# Reshaping an antibody interface against phage lambda protein D

The target was the head decoration protein D of bacteriophage lambda: MSELSKSLGTMEYDGLIADINPKLVVSGGTLRKLGAAGTIKRGTILAKSGGTAGDNKLVALGTAASGDTETLTAYAILCDDVEVGTTDDVTVPVYLAGCFNLNKCVTINDHTITEAEKDALRNGGIFFKAAAPAL

The starting binder was an antibody Fv of 233 residues: VH: EVQLVQSGAEVKKPGSSVKVSCKASGGIFGRYSYSWVRQAPGQGLEWMGVIIPSADIINYAQKFQGRVTITADESTSTAYMELSSLRSEDTAVYYCARRPLVELEDTDIYWGQGTLVTVSS VL: NFMLTQPHSVSESPGKTVTISCTRSSGSIGGNNVQWYQQRPGSAPTTVIYENTKRQSGVPDRFSGSIDSSSNSASLTISGLKTEDEADYYCQSSESFIMARVFGGGTKLTVL

Computed backbone of the complex, before any changes:
Amino acid sequence: MSELSKSLGTMEYDGLIADINPKLVVSGGTLRKLGAAGTIKRGTILAKSGGTAGDNKLVALGTAASGDTETLTAYAILCDDVEVGTTDDVTVPVYLAGCFNLNKCVTINDHTITEAEKDALRNGGIFFKAAAPAL
Amino acid sequence: EVQLVQSGAEVKKPGSSVKVSCKASGGIFGRYSYSWVRQAPGQGLEWMGVIIPSADIINYAQKFQGRVTITADESTSTAYMELSSLRSEDTAVYYCARRPLVELEDTDIYWGQGTLVTVSS
Amino acid sequence: NFMLTQPHSVSESPGKTVTISCTRSSGSIGGNNVQWYQQRPGSAPTTVIYENTKRQSGVPDRFSGSIDSSSNSASLTISGLKTEDEADYYCQSSESFIMARVFGGGTKLTVL
């Protein structure tokens, strides 16, 4: 099966990326500073702030929109764990496209990922493999 | 249908440990988070911790940090909660609850039937 | 940590409307999802409302949840009260990012 390389059994297999097709697209994105410092984990689905009150920044999916004129649209997946404080936004790499394992994606605030959010991600090039019950 | 079936009632002595099981049926085990909540006699609900097996995330209430261990066995679709160094005030009904991570056919939050743990000398 | 404060008890007559409040001591109520649970005597809890306003399957639309940012509170409103609604009701919210959850103390609803 393998060359028995230990590299096949380590960081390369956290399971977030489910397939090499479609090709991963990575870009920079600005995470909005938080009300209290925290770590946003790799695999967190990110929403982009839009609408007339939107600031084009990214927040973890599950964040409440600020009033009626901000829209938060599922947009990207966070590449790496990131510490975010209360004073400054953080620019980080994010996945804009690829095929991901939905079971390895996370949200905040007990938010259940909706079909509409999955559709928004798919429209942007983020596809999900069906959850594998090998678990 | 969907069921969370918990292990039976237990009577324990102070200083010992208890491990409660919560076997889930219906749905794919890795598509849910599993929380543990307890209720002492005549009292309200108290959150103990959560596991998200697919993401390898476990988080405990500060009150129970160091005494509680939450695990999952994906091959048997079972979540576990172990509470150590038991005291009389740990006498309670222990519940598991399941919450979907992704909207599928079912968005509901289900609760197990509860497991009474009595700690007495 | 934060606390969620509920009235200890409320009562109202069949057919009327009752509102159960859930006030958050620190942090914004609107920044974290609120769930509402119902527990009848001798039974496990069941879910009524999740994510502030969404009803669990099988919950009639006379149950509704709401958020009031000005009072930093959530509310469960039950209209058209029925005797079967007599139960304890708990709110629950969370701290972002550390995934900690907090329950309110519970409210005993009596339907006279």

Binder residues are marked HC for heavy chain or LC for light chain, and unmarked residues belong to the target. Numbering is sequential along each chain and follows no antibody scheme.

The site centred on a target loop running from Ile108 to Thr114. CDR-H3 lay alongside it, bonding backbone to backbone with Ile113, while the light chain gathered around Ile108, Asn109 and Asp110. To one side, CDR-H1 and CDR-H2 met Pro133 and a short helical stretch carrying Asn103 and Lys104.

All structures and binding changes were computed rather than measured, and reflect how a predictive model judged each variant's interface.

## The heavy chain at Asn103 and Ile113

The binder bearing HC Ser54Ile and HC Glu103Asp was predicted to underperform the starting design. HC Ser54, in CDR-H2, had nestled against Asn103, hydrogen bonding to that residue's backbone and, through its own backbone, to Lys104. HC Glu103, in CDR-H3, had paired its main chain with Ile113, rested on Thr114 and reached the backbone of Glu115. Isoleucine has no hydroxyl and aspartate is a methylene shorter than glutamate, so either swap could have cost a side-chain bond. The variant could not be placed reliably on the target, however, and its contacts remained unknown.

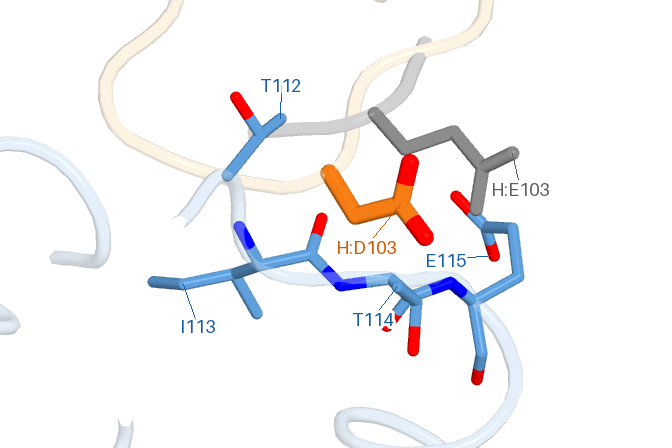
HC Glu103Asp laid onto the earlier pose beside target Thr112 to Glu115, with the old side chain gray, the new one orange and the target's residues blue. In every panel, a dashed line is a polar contact in that particular model; the text follows the consensus of the predictions, so the two can differ.

Incorporating HC Ser54Thr and HC Glu103Val was expected to reduce affinity relative to the start. Again no dependable complex emerged. Threonine keeps a hydroxyl but adds a methyl group that might have crowded Asn103, while valine's side chain cannot hydrogen bond to the Glu115 backbone. Because the swaps came together, neither could be blamed alone.

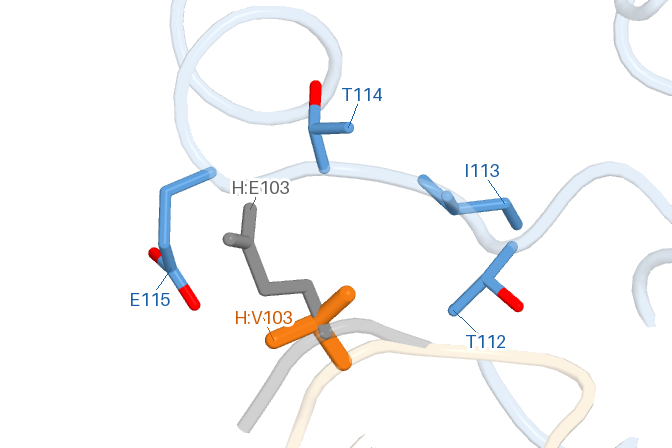
HC Glu103Val with target Thr112, Ile113, Thr114 and Glu115.

## The light chain at Asn109

For the variant with LC Asn33Asp and LC Ser94Gly, modelled binding deteriorated. LC Asn33, in CDR-L1, had hydrogen bonded to the backbone of Asn109, and LC Ser94, in CDR-L3, had only grazed Asn109 and Asp110. The new binding geometry was uncertain, but aspartate would have removed an amide donor and put negative charge near Asp110, and glycine might have loosened CDR-L3. The starting design stayed in place.

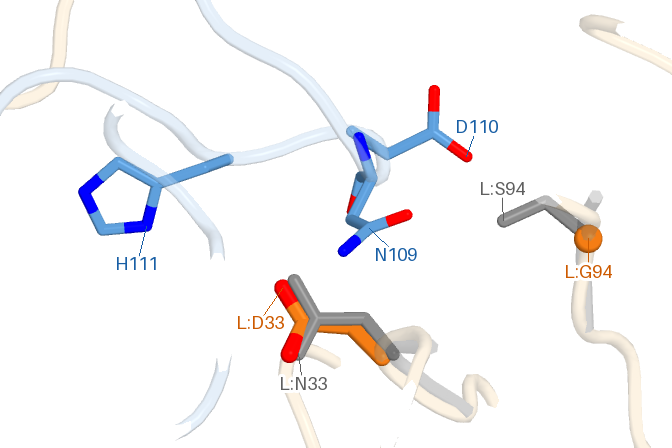
LC Asn33Asp and LC Ser94Gly overlaid on the earlier pose, with target Asn109, Asp110 and His111.

## CDR-H1 and the neighbouring heavy-chain loops

Pairing HC Gly30Ser with HC Ser54Leu was computed to be unfavorable. HC Gly30, in CDR-H1, had sat just within reach of Asn103, the residue that HC Ser54 engaged closely. The prediction did not settle on a trustworthy arrangement. Leucine may have been a poor substitute for a small hydrogen-bonding group, or CDR-H1 may have needed the backbone freedom of glycine.

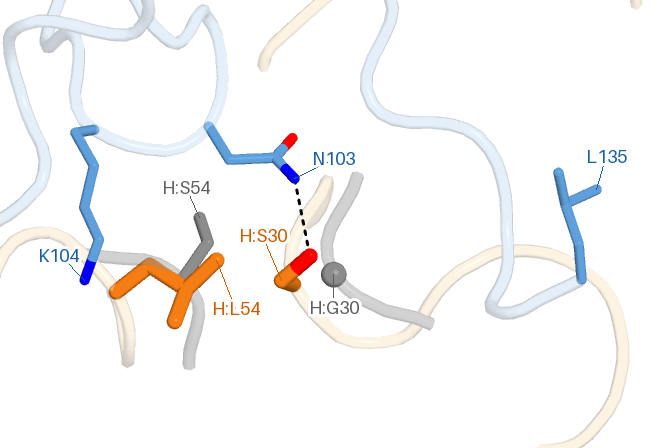
HC Ser54Leu and HC Gly30Ser with target Asn103, Lys104 and Leu135.

As a variant of the starting design, HC Gly30Val with HC Glu103Asp was a weaker predicted binder. Its placement was too doubtful to read contacts from. Branched valine tolerates far fewer backbone conformations than glycine, and the shorter acid may have fallen short of Glu115. HC Asp103 had now appeared in two weaker designs, though never by itself.

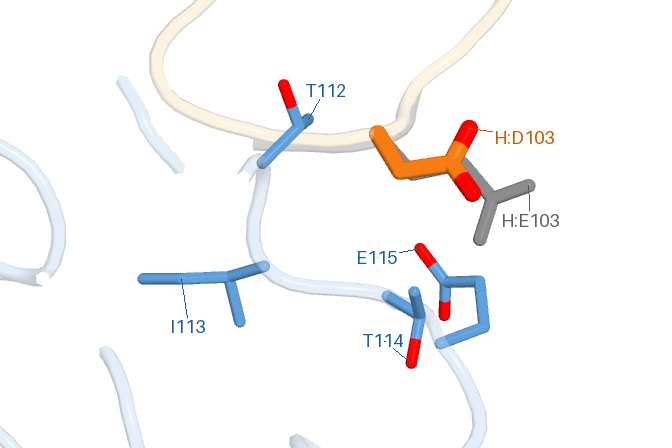
HC Glu103Asp beside the target segment from Thr112 to Glu115.

## CDR-L3 at Ile108

Predicted affinity for the LC Ser96His variant went up. Serine at this CDR-L3 position had hydrogen bonded to Asn109, whereas histidine gave up that bond and lay against Ile108. Elsewhere, LC Glu51 gained contact with His111, and LC Phe97, already among Leu34, Ile40 and Ile108, extended to Thr39. A flat ring covering hydrophobic surface was apparently worth more here than a small polar contact. This became the best design so far, and LC His96 was carried forward.

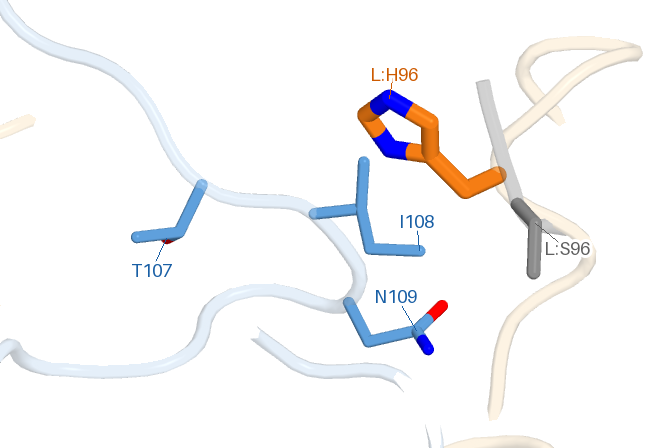
LC Ser96His with target Thr107, Ile108 and Asn109.

## The heavy chain from Pro133 to Thr112

The binder bearing HC Gly30Trp and HC Ser54Tyr underperformed the best design so far in the prediction. Where glycine had merely brushed Asn103, tryptophan leaned on Pro133. Tyrosine kept the backbone bond to Lys104, hydrogen bonded to Asn101 and spread over Asn103, Lys104 and Pro133, and HC Glu74 also reached Pro133. The serine's bond to the Asn103 backbone was gone, however. That loss, or the strain of fitting two large rings, may have outweighed the added surface, although the contacts alone did not explain the decline.

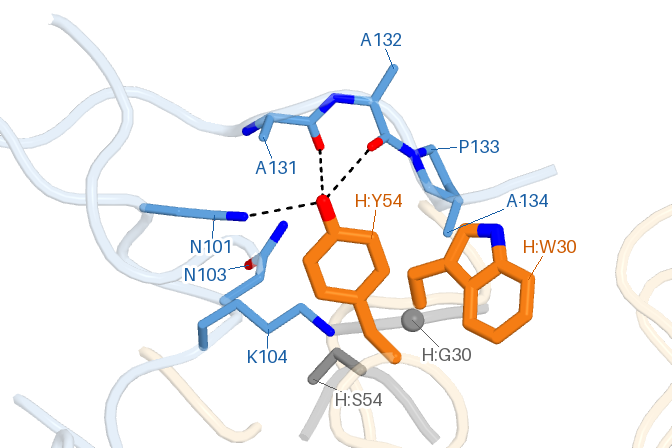
HC Ser54Tyr and HC Gly30Trp with target Asn101, Asn103, Lys104 and Ala131 to Ala134.

Incorporating HC Ile57Val and HC Pro100Asn was expected to reduce affinity sharply. HC Ile57, in CDR-H2, had rested against Lys41, and the backbone of HC Pro100 had hydrogen bonded to Thr112. No reliable binding mode was found for the variant. Proline plausibly held CDR-H3 in shape for its main-chain pairing with the target, a role that flexible asparagine would fill poorly, though trimming the isoleucine may also have contributed.

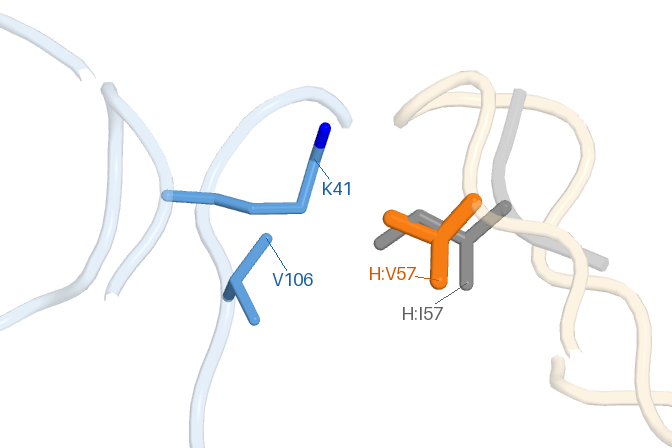
HC Ile57Val with target Lys41 and Val106.

## Around Asn109 and Asp110

For the LC Asn32Ser variant, computed binding deteriorated. The CDR-L1 asparagine had made only glancing contact with Asn109, while serine sat snugly against it and formed a hydrogen bond. HC Arg99 gained a salt bridge to Asp110 and a bond to Thr112, and LC Ser94 bonded to Asp110. In exchange, LC His96 came off Ile108, and LC Phe97 came off Gly38 and Thr39. The new polar contacts seemingly did not repay the lost ring packing, and the swap was dropped.

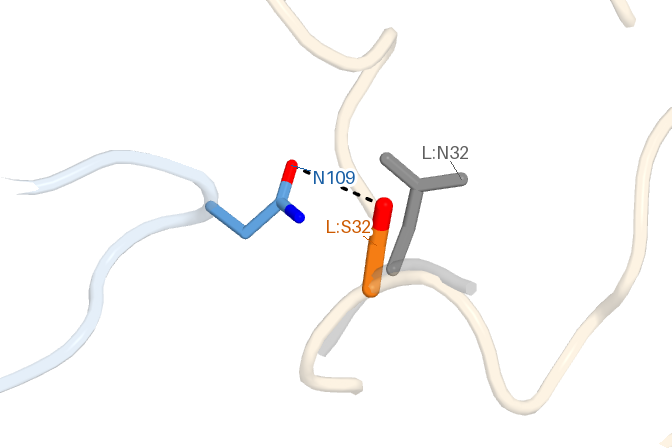
LC Asn32Ser beside target Asn109.

The combination of HC Gly30Arg and LC Ser94Arg was predicted to be strongly unfavorable. Both original residues were small and only skimmed the target, at Asn103 and Asn109 respectively. An arginine near Asp110 might look attractive, but LC Arg101 and HC Arg99 were already in that neighbourhood. Crowding or charge repulsion was therefore plausible, as was distortion of CDR-H1, and without a credible model of the complex these could not be told apart.

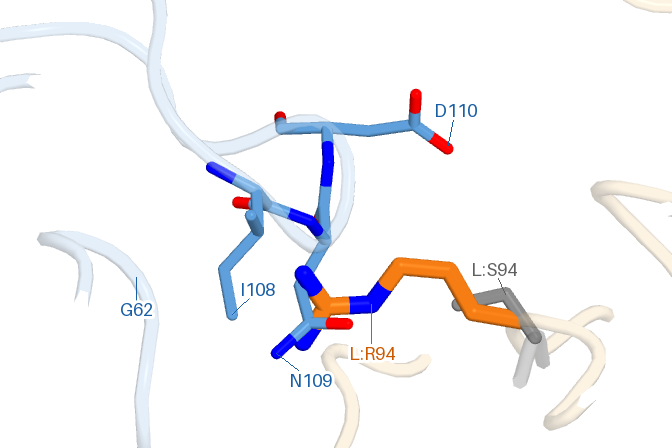
LC Ser94Arg superimposed on the earlier pose, with target Gly62, Ile108, Asn109 and Asp110.

As a variant of the best design so far, HC Asp108Asn with LC Ser94Asn was a stronger predicted binder. At LC position 94, the serine's marginal touch on Asn109 gave way to a hydrogen bond from asparagine to Asp110, suggesting that a modest, neutral donor suited the space. HC position 108, in CDR-H3, made no lasting target contact before or after, although removing a negative charge could have helped indirectly. Both swaps were carried forward alongside LC His96.

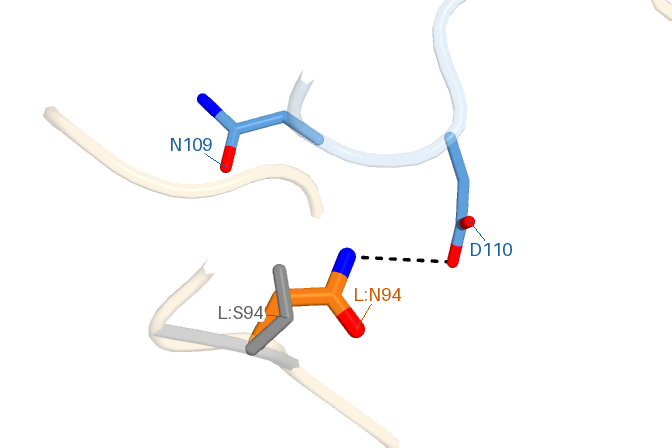
LC Ser94Asn with target Asn109 and Asp110.

Predicted affinity for the variant with LC Asn94Ser and LC His96Ser went down steeply. Restoring the serines removed the bond from LC position 94 to Asp110 and the ring against Ile108. LC Ser96 recovered its bond to Asn109, and LC Asn32 settled against the same residue, but these did not compensate. Only HC Asn108 now distinguished this design from the start, so it could not sustain the gains alone. The two CDR-L3 residues evidently mattered, at least as a pair, and LC Asn94 and LC His96 were kept.

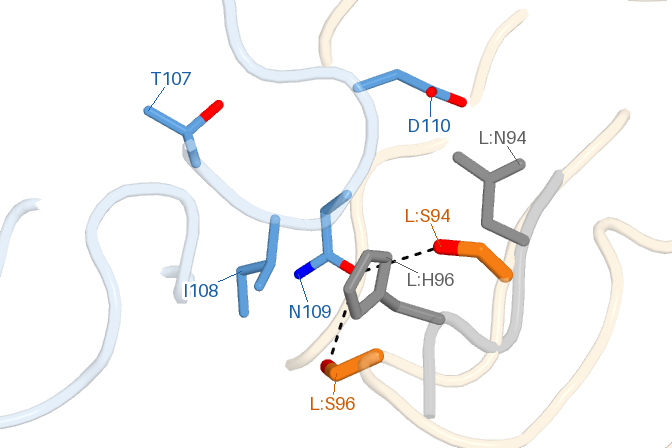
LC His96Ser and LC Asn94Ser with target Thr107 to Asp110.

The binder bearing LC Asn32Tyr and LC Met99Tyr was predicted to outperform the best design so far. The tyrosines' own contacts did not explain this: LC Tyr32 only grazed Asn109, as asparagine had, and LC position 99, in CDR-L3, had no persistent target contact in either form. Their neighbours changed instead, with LC Asn94 and the backbone of LC Asn33 gaining hydrogen bonds to Asn109. One or both rings may have steadied the light-chain loops around that residue. Both swaps were retained.

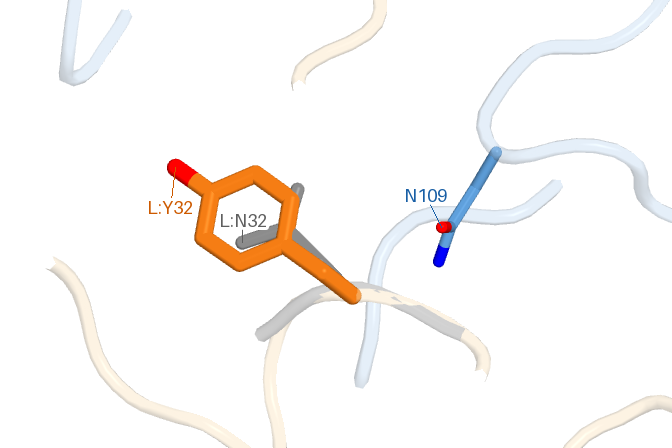
LC Asn32Tyr beside target Asn109.

## The flanks at Asn103 and His111

Incorporating HC Arg31His was expected to leave affinity about the same. In the starting complex this CDR-H1 arginine had engaged Ala131, but in the best design so far it hydrogen bonded to Asn103. Histidine bonded to the same residue, which suggested that a polar group sufficed without arginine's length or full charge. With no gain from the swap, HC Arg31 remained.

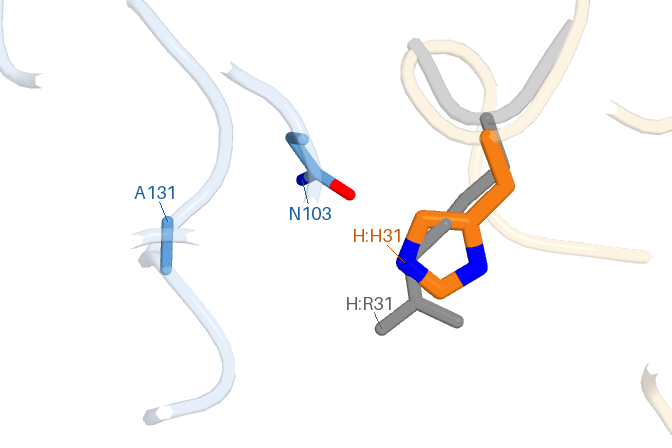
HC Arg31His with target Asn103 and Ala131.

For the variant with LC Gly30Lys and LC Glu51Leu, modelled binding deteriorated greatly. LC Glu51, in CDR-L2, had lain against His111 and hydrogen bonded both to it and to the Thr112 backbone, whereas leucine made only faint contact with Asp110 and Thr112. In CDR-L1, lysine brushed Ala64, as glycine had, and also Gly67. HC Ile57 gained contact with Val106 and LC Asn94 bonded to Asp110, while HC Arg31 lost its bond to Asn103. Losing the glutamate's polar contacts seemed the likeliest cause, though the lysine's share was not isolated.

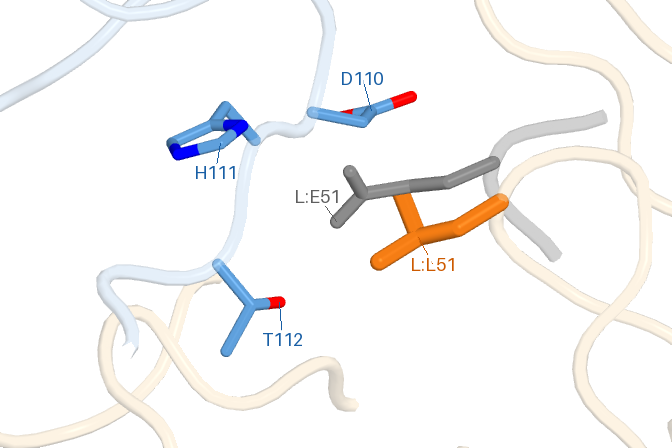
LC Glu51Leu with target Asp110, His111 and Thr112.

## The interface as a whole

The best design overall carried HC Asp108Asn with LC Asn32Tyr, LC Ser94Asn, LC Ser96His and LC Met99Tyr. It was predicted to bind far better than the start, with a confidently modelled interface.

Its sequence was: VH: EVQLVQSGAEVKKPGSSVKVSCKASGGIFGRYSYSWVRQAPGQGLEWMGVIIPSADIINYAQKFQGRVTITADESTSTAYMELSSLRSEDTAVYYCARRPLVELEDTNIYWGQGTLVTVSS VL: NFMLTQPHSVSESPGKTVTISCTRSSGSIGGYNVQWYQQRPGSAPTTVIYENTKRQSGVPDRFSGSIDSSSNSASLTISGLKTEDEADYYCQSNEHFIYARVFGGGTKLTVL

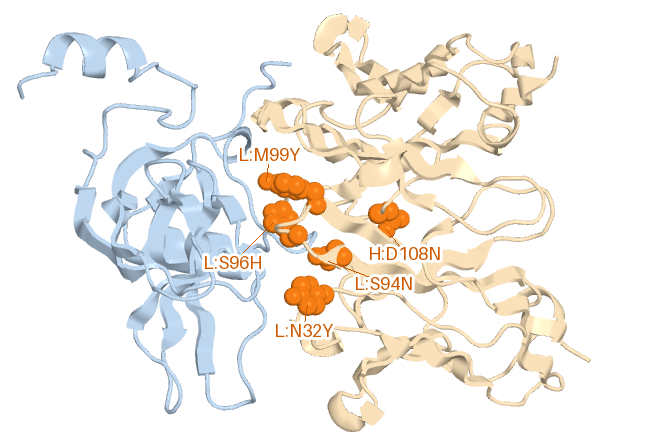
The whole final complex, with the target pale blue, the binder pale orange and the side chains that differ from the start as orange spheres.

The predictions favored a binder that met the Ile108 to Thr114 loop with both rings and polar groups. LC His96 and LC Phe97 covered Ile108, with the phenylalanine also reaching Leu34 and Ile40. Neutral amides at LC positions 33 and 94 bonded to Asn109, LC Arg101 paired with Asp110, and LC Glu51 engaged His111 and Thr112. Tyrosines at LC positions 32 and 99 were favored together, perhaps as loop supports.

On the heavy chain, the favored designs kept HC Pro100 and the main-chain pairing of HC Leu101 and HC Glu103 with Ile113. They also kept that glutamate's reach to Glu115, a small hydroxyl at HC position 54 and glycine at HC position 30, while HC position 31 accepted arginine or histidine.

The predictions argued against adding bulk beside Asn103, altering the CDR-H3 anchors, or placing aspartate at LC position 33, arginine at LC position 94 or leucine at LC position 51, although all of these warnings came from paired swaps. The single swaps at LC positions 96 and 32 suggested a further caution, against trading the ring packing at Ile108 for extra hydrogen bonds.